# Minibinder design against a Staphylococcus aureus PfkB family carbohydrate kinase

Target sequence: NHFKYSTEPILDILVGVENLHDITSLDEKRLNIVCIGAANIDKQLYLKSELVNKSSNPVSSISVSGGVARNLAYNIGKLSNKKTILLTLLGNDKEADYILNEANKFIDLKHIKIIENINTGMFTSVIDYNGEMICGFADMTI

Starting binder: MEFRITTYKVRLNDDGEVEILSEEEAEVEEEDIEEEVEAAADLVKATDLPALVIFEDEEDDTFYIYFIERI

Predicted starting complex, target first:
């Protein structure tokens, strides 16, 4: 269980704004669409039993690309058949490589900045056996 | 060069509905463009097309949407 932002309501806002400015929706040749914000790894730790403080707790883990701006850019690009521009910062690490490889399908990567000696953002959530998030850890120093 | 920037502050409510909290329009010179949208303004300049920018606010479930066009 982790936080994923639904993009459909945001897309409805974009259509509304485009209509206010008399621009045809999804006309990529007449409009630049730019998402600015985070791209990070969402790491989900699933507890195998009840959490025991001050102890080792076995988990299974999943890592996926995350970040609101990244998710919006990805979904917009998927719907529009033109890659969406994403402005974000990534470290120079495996996490960045994973994000870039996955994003390349629908996101224009040319404006992403790689920052040396800083880790790509990571949000780690701990999820109990009921699927409830107990706590989350944001390593977003970049 | 001069730009018209329309800024919408929006909130995504719990049921997935969207609320426009504010709308502001300004005409600004290129050198007065705020840092957070400078790259988008550069894109408007390079392509001669407007830009629609989505920026996540620090407040939970709120976003800024900028519509940037060259005048």
């Amino acid at each position: 269980n982790h936080f994923k932002y639904s993009t459909e309501p945001i897309l409805d806002i974009l259509v509304g704004v485009e209509n206010l400015h008399d621009i045809t929706s999804l006309d990529e040749k007449r409009l630049n669409i730019v998402c600015i914000g985070a791209a990070n790894i969402d790491k989900q730790l699933y507890l195998k039993s009840e959490l025991v403080n001050k102890s080792s707790n076995p988990v299974s883990s999943i890592s996926v690309s995350g970040g609101v701006a990244r998710n919006l850019a990805y979904n917009i690009g998927k719907l529009s058949n033109k890659k969406t521009i994403l402005l974000t910062l990534l470290g120079n690490d495996k996490e960045a490589d994973y994000i870039l490889n996955e994003a390349n399908k629908f996101i224009d990567l040319k404006h992403i900045k790689i920052i040396e000696n800083i880790n790509t953002g990571m949000f780690t959530s701990v999820i109990d056996y009921n699927g409830e998030m107990i706590c989350g850890f944001a390593d977003m120093t970049i | 060069m001069e730009f018209r920037i329309t800024t919408y502050k929006v909130r995504l409510n719990d049921d997935g509905e969207v609320e426009i909290l504010s709308e502001e329009e300004a005409e600004v010179e290129e050198e007065d463009i705020e840092e957070e949208v400078e790259a988008a303004a550069d894109l408007v300049k390079a392509t001669d097309l407007p830009a629609l920018v989505i920026f996540e606010d620090e407040e939970d479930d709120t976003f800024y949407i900028y519509f940037i066009e060259r005048i």

All structures here are computed, and the binding outcomes come from scoring those modelled interfaces rather than from measurement.

## The loop and sheet, from target P9 to I36

The first mutant carries L49D and A51V. In the binder's loop, L49 rests against target R30 and hydrogen-bonds through backbone to N32, while A51, on strand 3, grazes target L31 and N32. Predicted affinity falls. V51 packs against target N32 and V34, but D49 hardly reaches the target, and binder T47 and P50 each lose a hydrogen bond to N32. The larger valine may unsettle the loop.

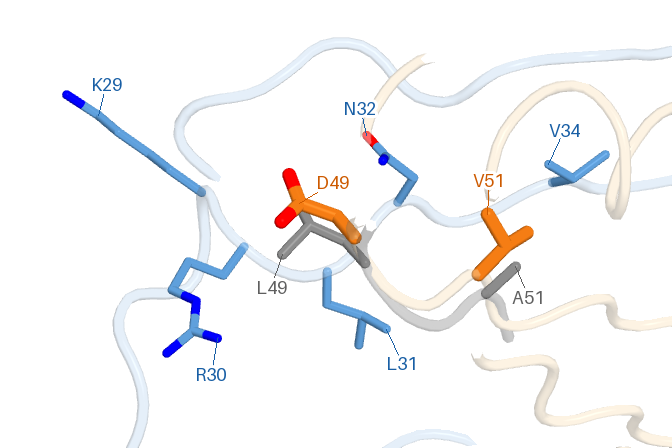
L49D and A51V near target R30, N32 and V34, with old side chains gray, new ones orange and target residues blue. These views use one predicted model apiece and draw its polar contacts as dashes; some don't hold up in repeat predictions, and the text doesn't count them.

L49E replaces the same leucine, and F63V shrinks a strand 4 ring lying on target I10 and V68. This mutant ranks worse than the incumbent, the best design so far. E49 forms salt bridges with target R30 and K82, but V63 finds no steady contact. The charge pairs perhaps cannot repay the lost hydrophobic packing.

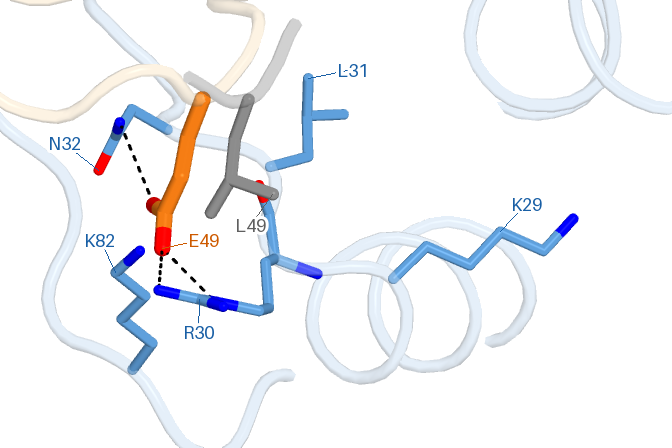
L49E beside target R30, N32 and K82.

V18M and V53I enlarge two binder valines, V18 on strand 2 over target P9 and I13, and V53 on strand 3 over target I36. The pair comes out behind in the prediction. I53 keeps its partner, whereas M18 trades target P9 for G16 and binder F63 leaves target I10. Methionine may be too long to sit closely here.

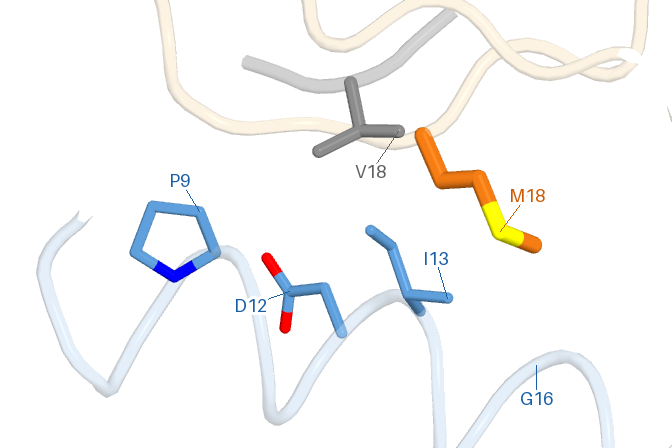
V18M among target P9, I13 and G16.

Y8W replaces a strand 1 tyrosine that touches target V17 and L20 and hydrogen-bonds to H21. With it, L43T alters a helix residue contacting target N32 and I85. The result is a poorer predicted binder. W8 gives up the hydrogen bond and target L20, and T43 falls short of I85. Either loss could contribute.

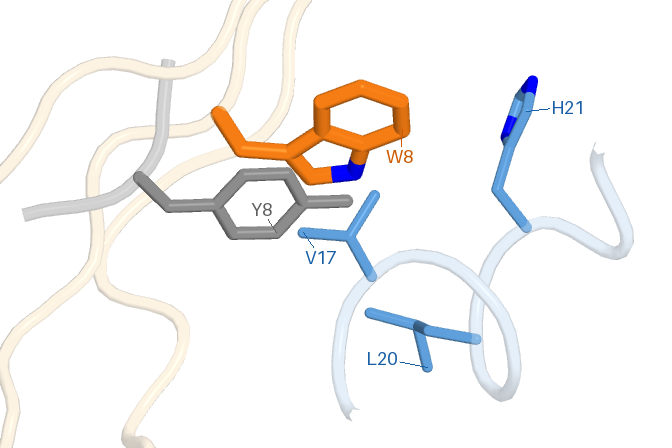
Y8W facing target V17, L20 and H21.

V53E puts an acid where valine meets target I36, and E69A trims a strand 4 residue that only brushes target H21. Predicted affinity falls sharply. No reliable complex emerges, possibly because burying a charge against isoleucine is costly.

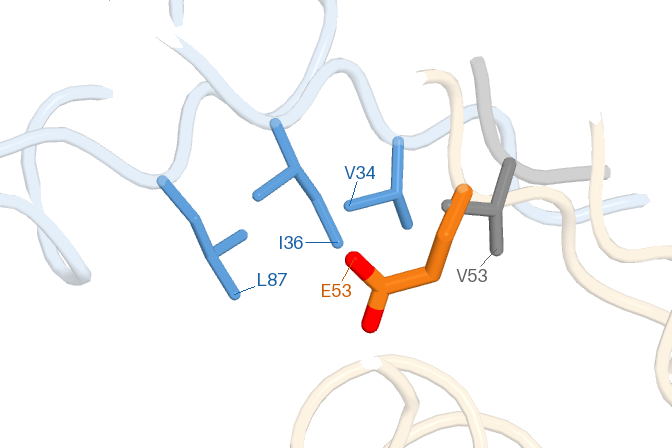
V53E, laid onto the earlier design's pose, near target V34, I36 and L87.

L49Q changes the loop contact with target R30, alongside L52F on strand 3. Binder L52 lies against target L14, V17 and L31 and pairs its backbone with N32 and V34. The mutant ranks far lower. Q49 lets go of R30, while F52 keeps its partners and adds target E18. The ring may crowd this site, though the contacts alone do not explain so large a drop.

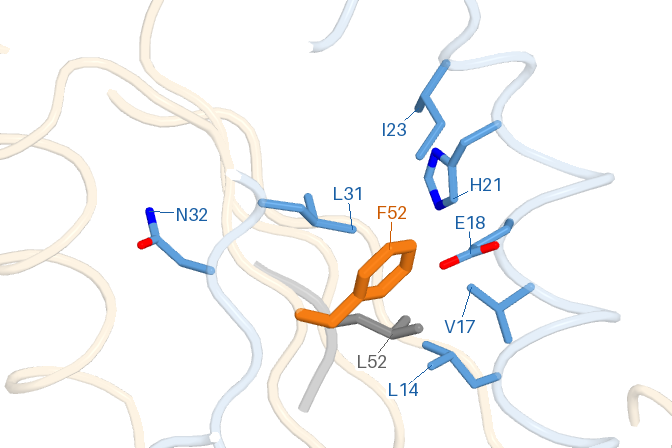
L52F amid target L14, V17, E18 and L31.

L12M alters strand 1's contact with target P9, and I54E replaces a strand 3 residue that packs against target L14 and pairs with the V34 and I36 backbone. This is a much poorer predicted binder. The pose shifts, M12 has no lasting contact, and E54 loses L14 and the V34 pairing, touching target V68 instead. A charge probably suits this nonpolar strand edge badly.

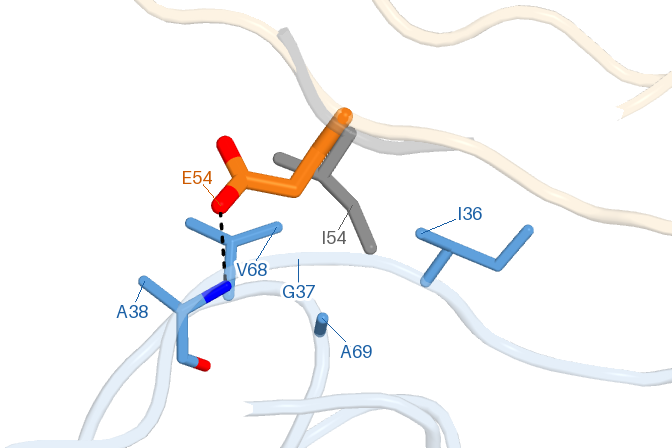
I54E near target I36 and V68, with the old binder laid onto the new pose.

V10L and L43F add bulk to the binder where strand 1 meets target I13 and where the helix meets target N32 and I85. Together they come out far behind in the prediction. The model cannot place the binder convincingly, so overcrowding at either site is only a guess.

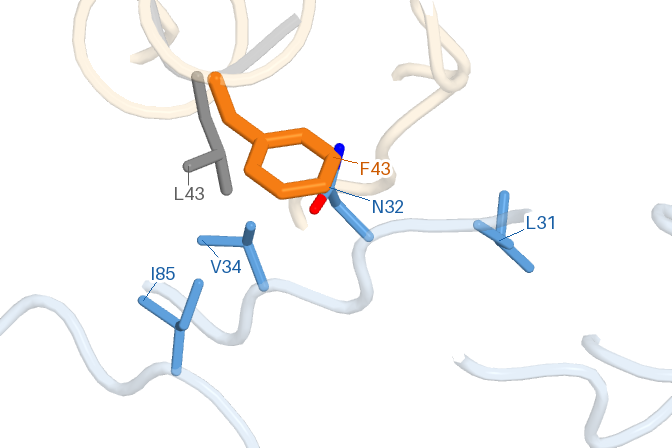
L43F, laid onto the earlier design's pose, by target N32 and I85.

L49E and V53I return as a pair, at the contacts with target R30 and I36 respectively. The mutant ranks much worse. Both contacts persist and binder I54 gains target L72, leaving the drop largely unexplained. E49 forms no salt bridges this time, so those seen earlier seem undependable.

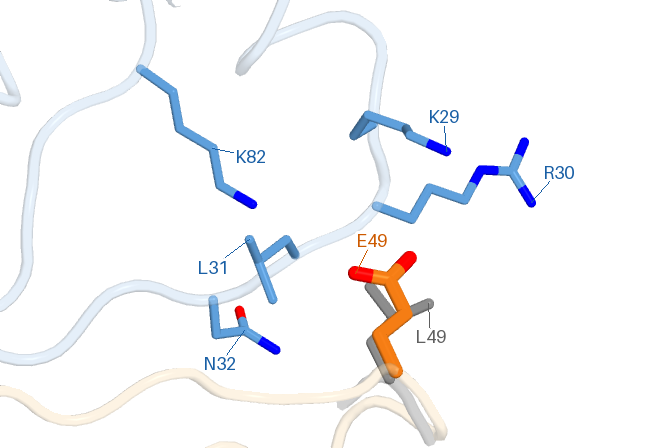
L49E next to target R30 and K82.

P50T replaces the loop proline that touches target L31 and hydrogen-bonds to N32, while F63V again removes the ring from target I10 and V68. Predicted affinity falls. T50 adds a backbone bond to target R30, V63 moves to target F3, and binder V10 loses target I13. Both F63V mutants lose ground, hinting that the ring matters, although neither isolates it.

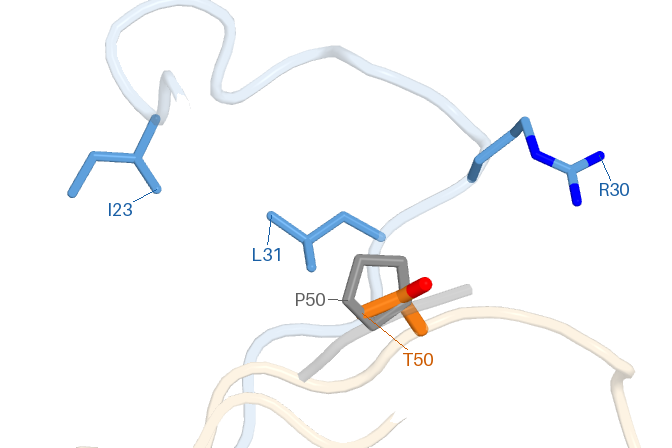
P50T alongside target R30 and L31.

## The helix and the flanks of the sheet

E17S changes a strand 2 residue with no steady target contact, and A39L enlarges a helix alanine that just reaches target L87. Predicted affinity rises, and this mutant becomes the incumbent. L39 packs against target L87 and H111, whereas S17 merely skims target D12. Leucine plausibly fills spare hydrophobic space, though removing an acid near D12 could also help.

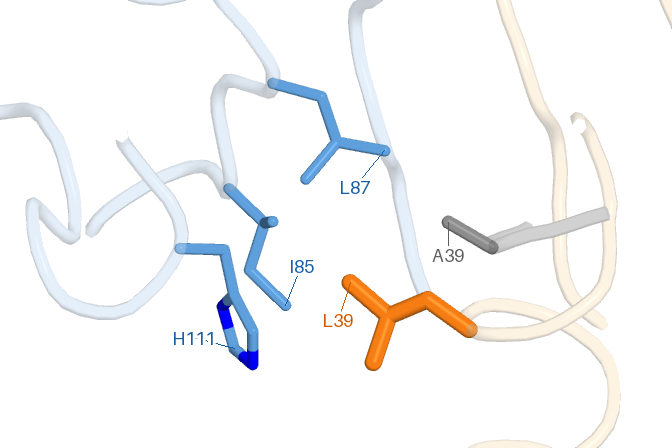
A39L near target I85, L87 and H111.

Y8H replaces the tyrosine, now on target L20 and hydrogen-bonded to H21, and L49T replaces the leucine by target R30 and N32. The mutant ranks about level with the incumbent, which stays. The pose shifts and H8 loses steady contact, while T49 and binder F67 gain target L31. These gains may offset the losses, or the tyrosine may contribute little.

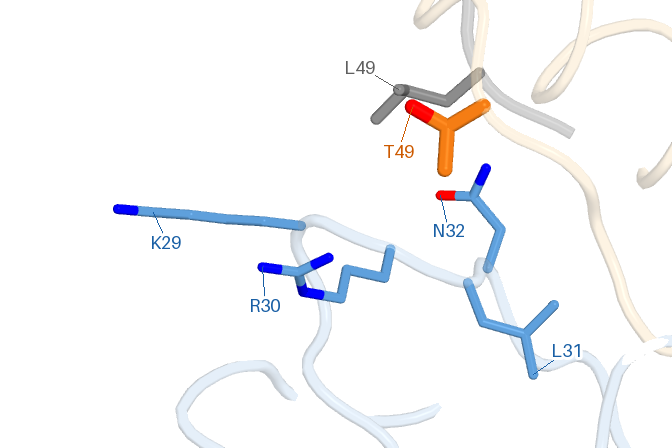
L49T beside target R30, L31 and N32.

E36I and F55D both concern target I36, which the binder's loop residue E36 barely meets and its strand 3 residue F55 packs against. Predicted affinity is essentially unchanged, and neither change is kept. Both new side chains contact that isoleucine. The added hydrophobic group may make up for the missing ring.

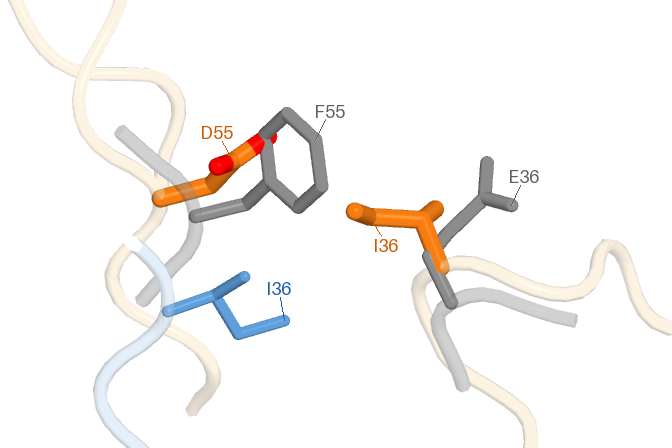
F55D and E36I around target I36.

Y8M removes the ring by target L20 and H21, and L43V shortens the helix contact with target N32 and I85. This mutant ranks lower. M8 lies on target V17 and L20 without the H21 hydrogen bond, and V43 keeps both partners. Since Y8H loses that bond at no net cost, looser packing at binder position 43 is a plausible cause.

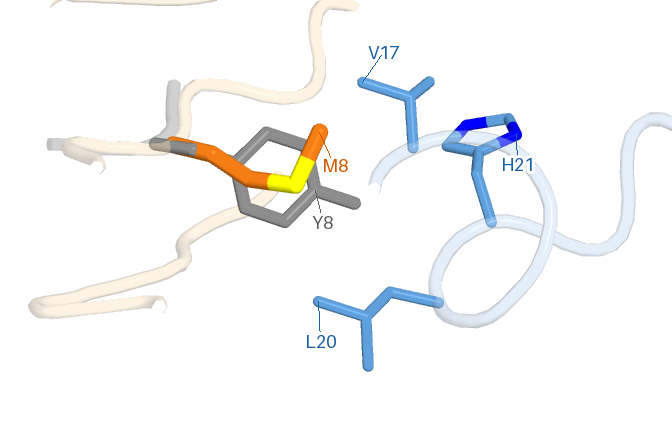
Y8M opposite target V17, L20 and H21.

V18A trims the valine now touching target D12 and I13, and L49D again replaces the leucine at target R30 and N32. The pair comes out ahead in the prediction and becomes the incumbent. A18 sits on target P9 and I13, and binder I20 also reaches I13, suggesting that strand 2 settles closer. D49 touches R30 without a salt bridge and drops the N32 bond. Aspartate is evidently acceptable in this setting, but the credit cannot be divided.

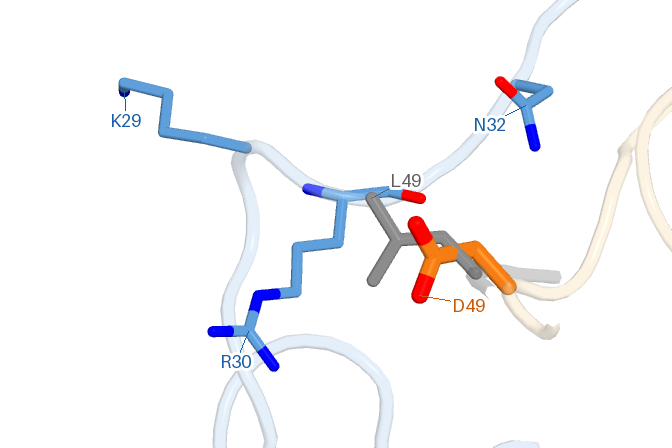
L49D by target R30 and N32.

Y8R and F55V remove binder rings that rest on target V17 and I36, respectively. Predicted affinity holds about steady, so the incumbent remains. Both replacements keep those contacts. Binder D49 gains a salt bridge to target R30, while binder A18 and I20 lose target P9 and I13. The shifts may cancel, and neither ring appears essential.

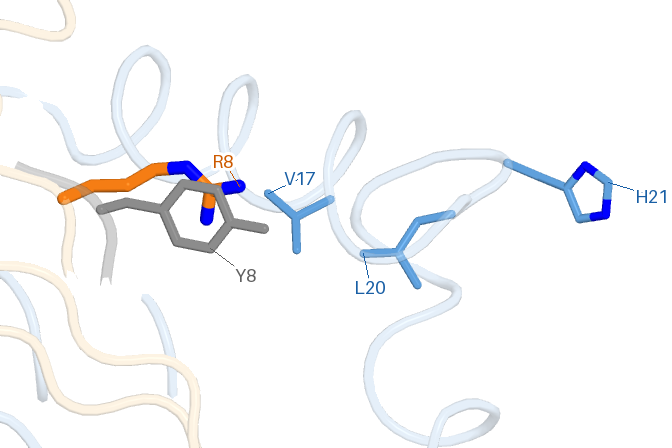
Y8R near target V17, L20 and H21.

D49Q neutralizes the acid beside target R30, and V53R places a long, charged side chain where valine touches target I36. The mutant ranks far worse. As with V53E, no trustworthy pose is found, which suggests that this site rejects either charge, though both mutants carry a second change.

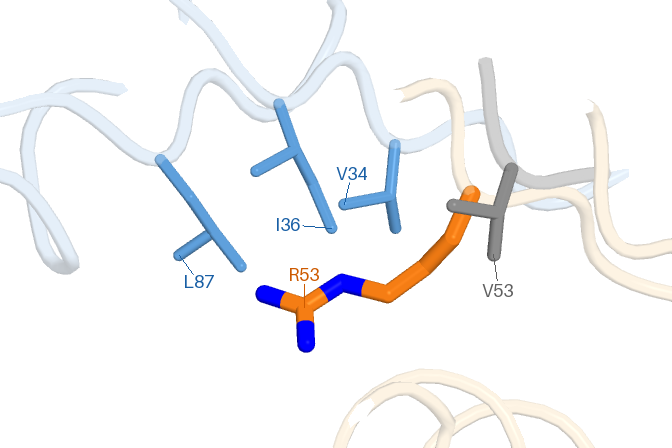
V53R, laid onto the earlier design's pose, among target V34, I36 and L87.

## The whole interface

The best design carries E17S, V18A, A39L and L49D. It is a far better predicted binder than the start, with a confidently modelled interface.

Final binder: MEFRITTYKVRLNDDGSAEILSEEEAEVEEEDIEEEVELAADLVKATDDPALVIFEDEEDDTFYIYFIERI

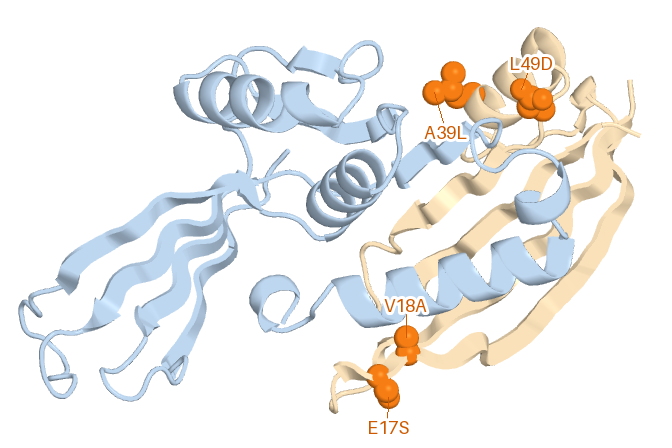
The final complex, with the target pale blue, the binder pale orange and side chains that differ from the start as orange spheres.

The predictions favor a binder whose residues 50 to 56 pair their backbone with the target strand from N32 to I36, supported by a hydrogen bond from binder T47 to target N32. They favor aliphatic side chains along that edge, namely L52, V53 and I54, and a ring at binder position 63 against target I10, V68 and L72.

On the binder helix, the preference is for leucine at 39, reaching target L87 and H111, and leucine at 43, where smaller and larger replacements all appear in poorer mutants. Near target I13, compact binder residues such as V10 and A18 fare best. Binder positions 8 and 55 are more permissive, and 49 can take aspartate or threonine given suitable accompanying changes.

Because changes are always paired, these preferences are inferences. The predictions argue most against charge at binder positions 53 and 54, extra bulk at 10, 43 and 52, and giving up hydrophobic packing in exchange for a surface salt bridge.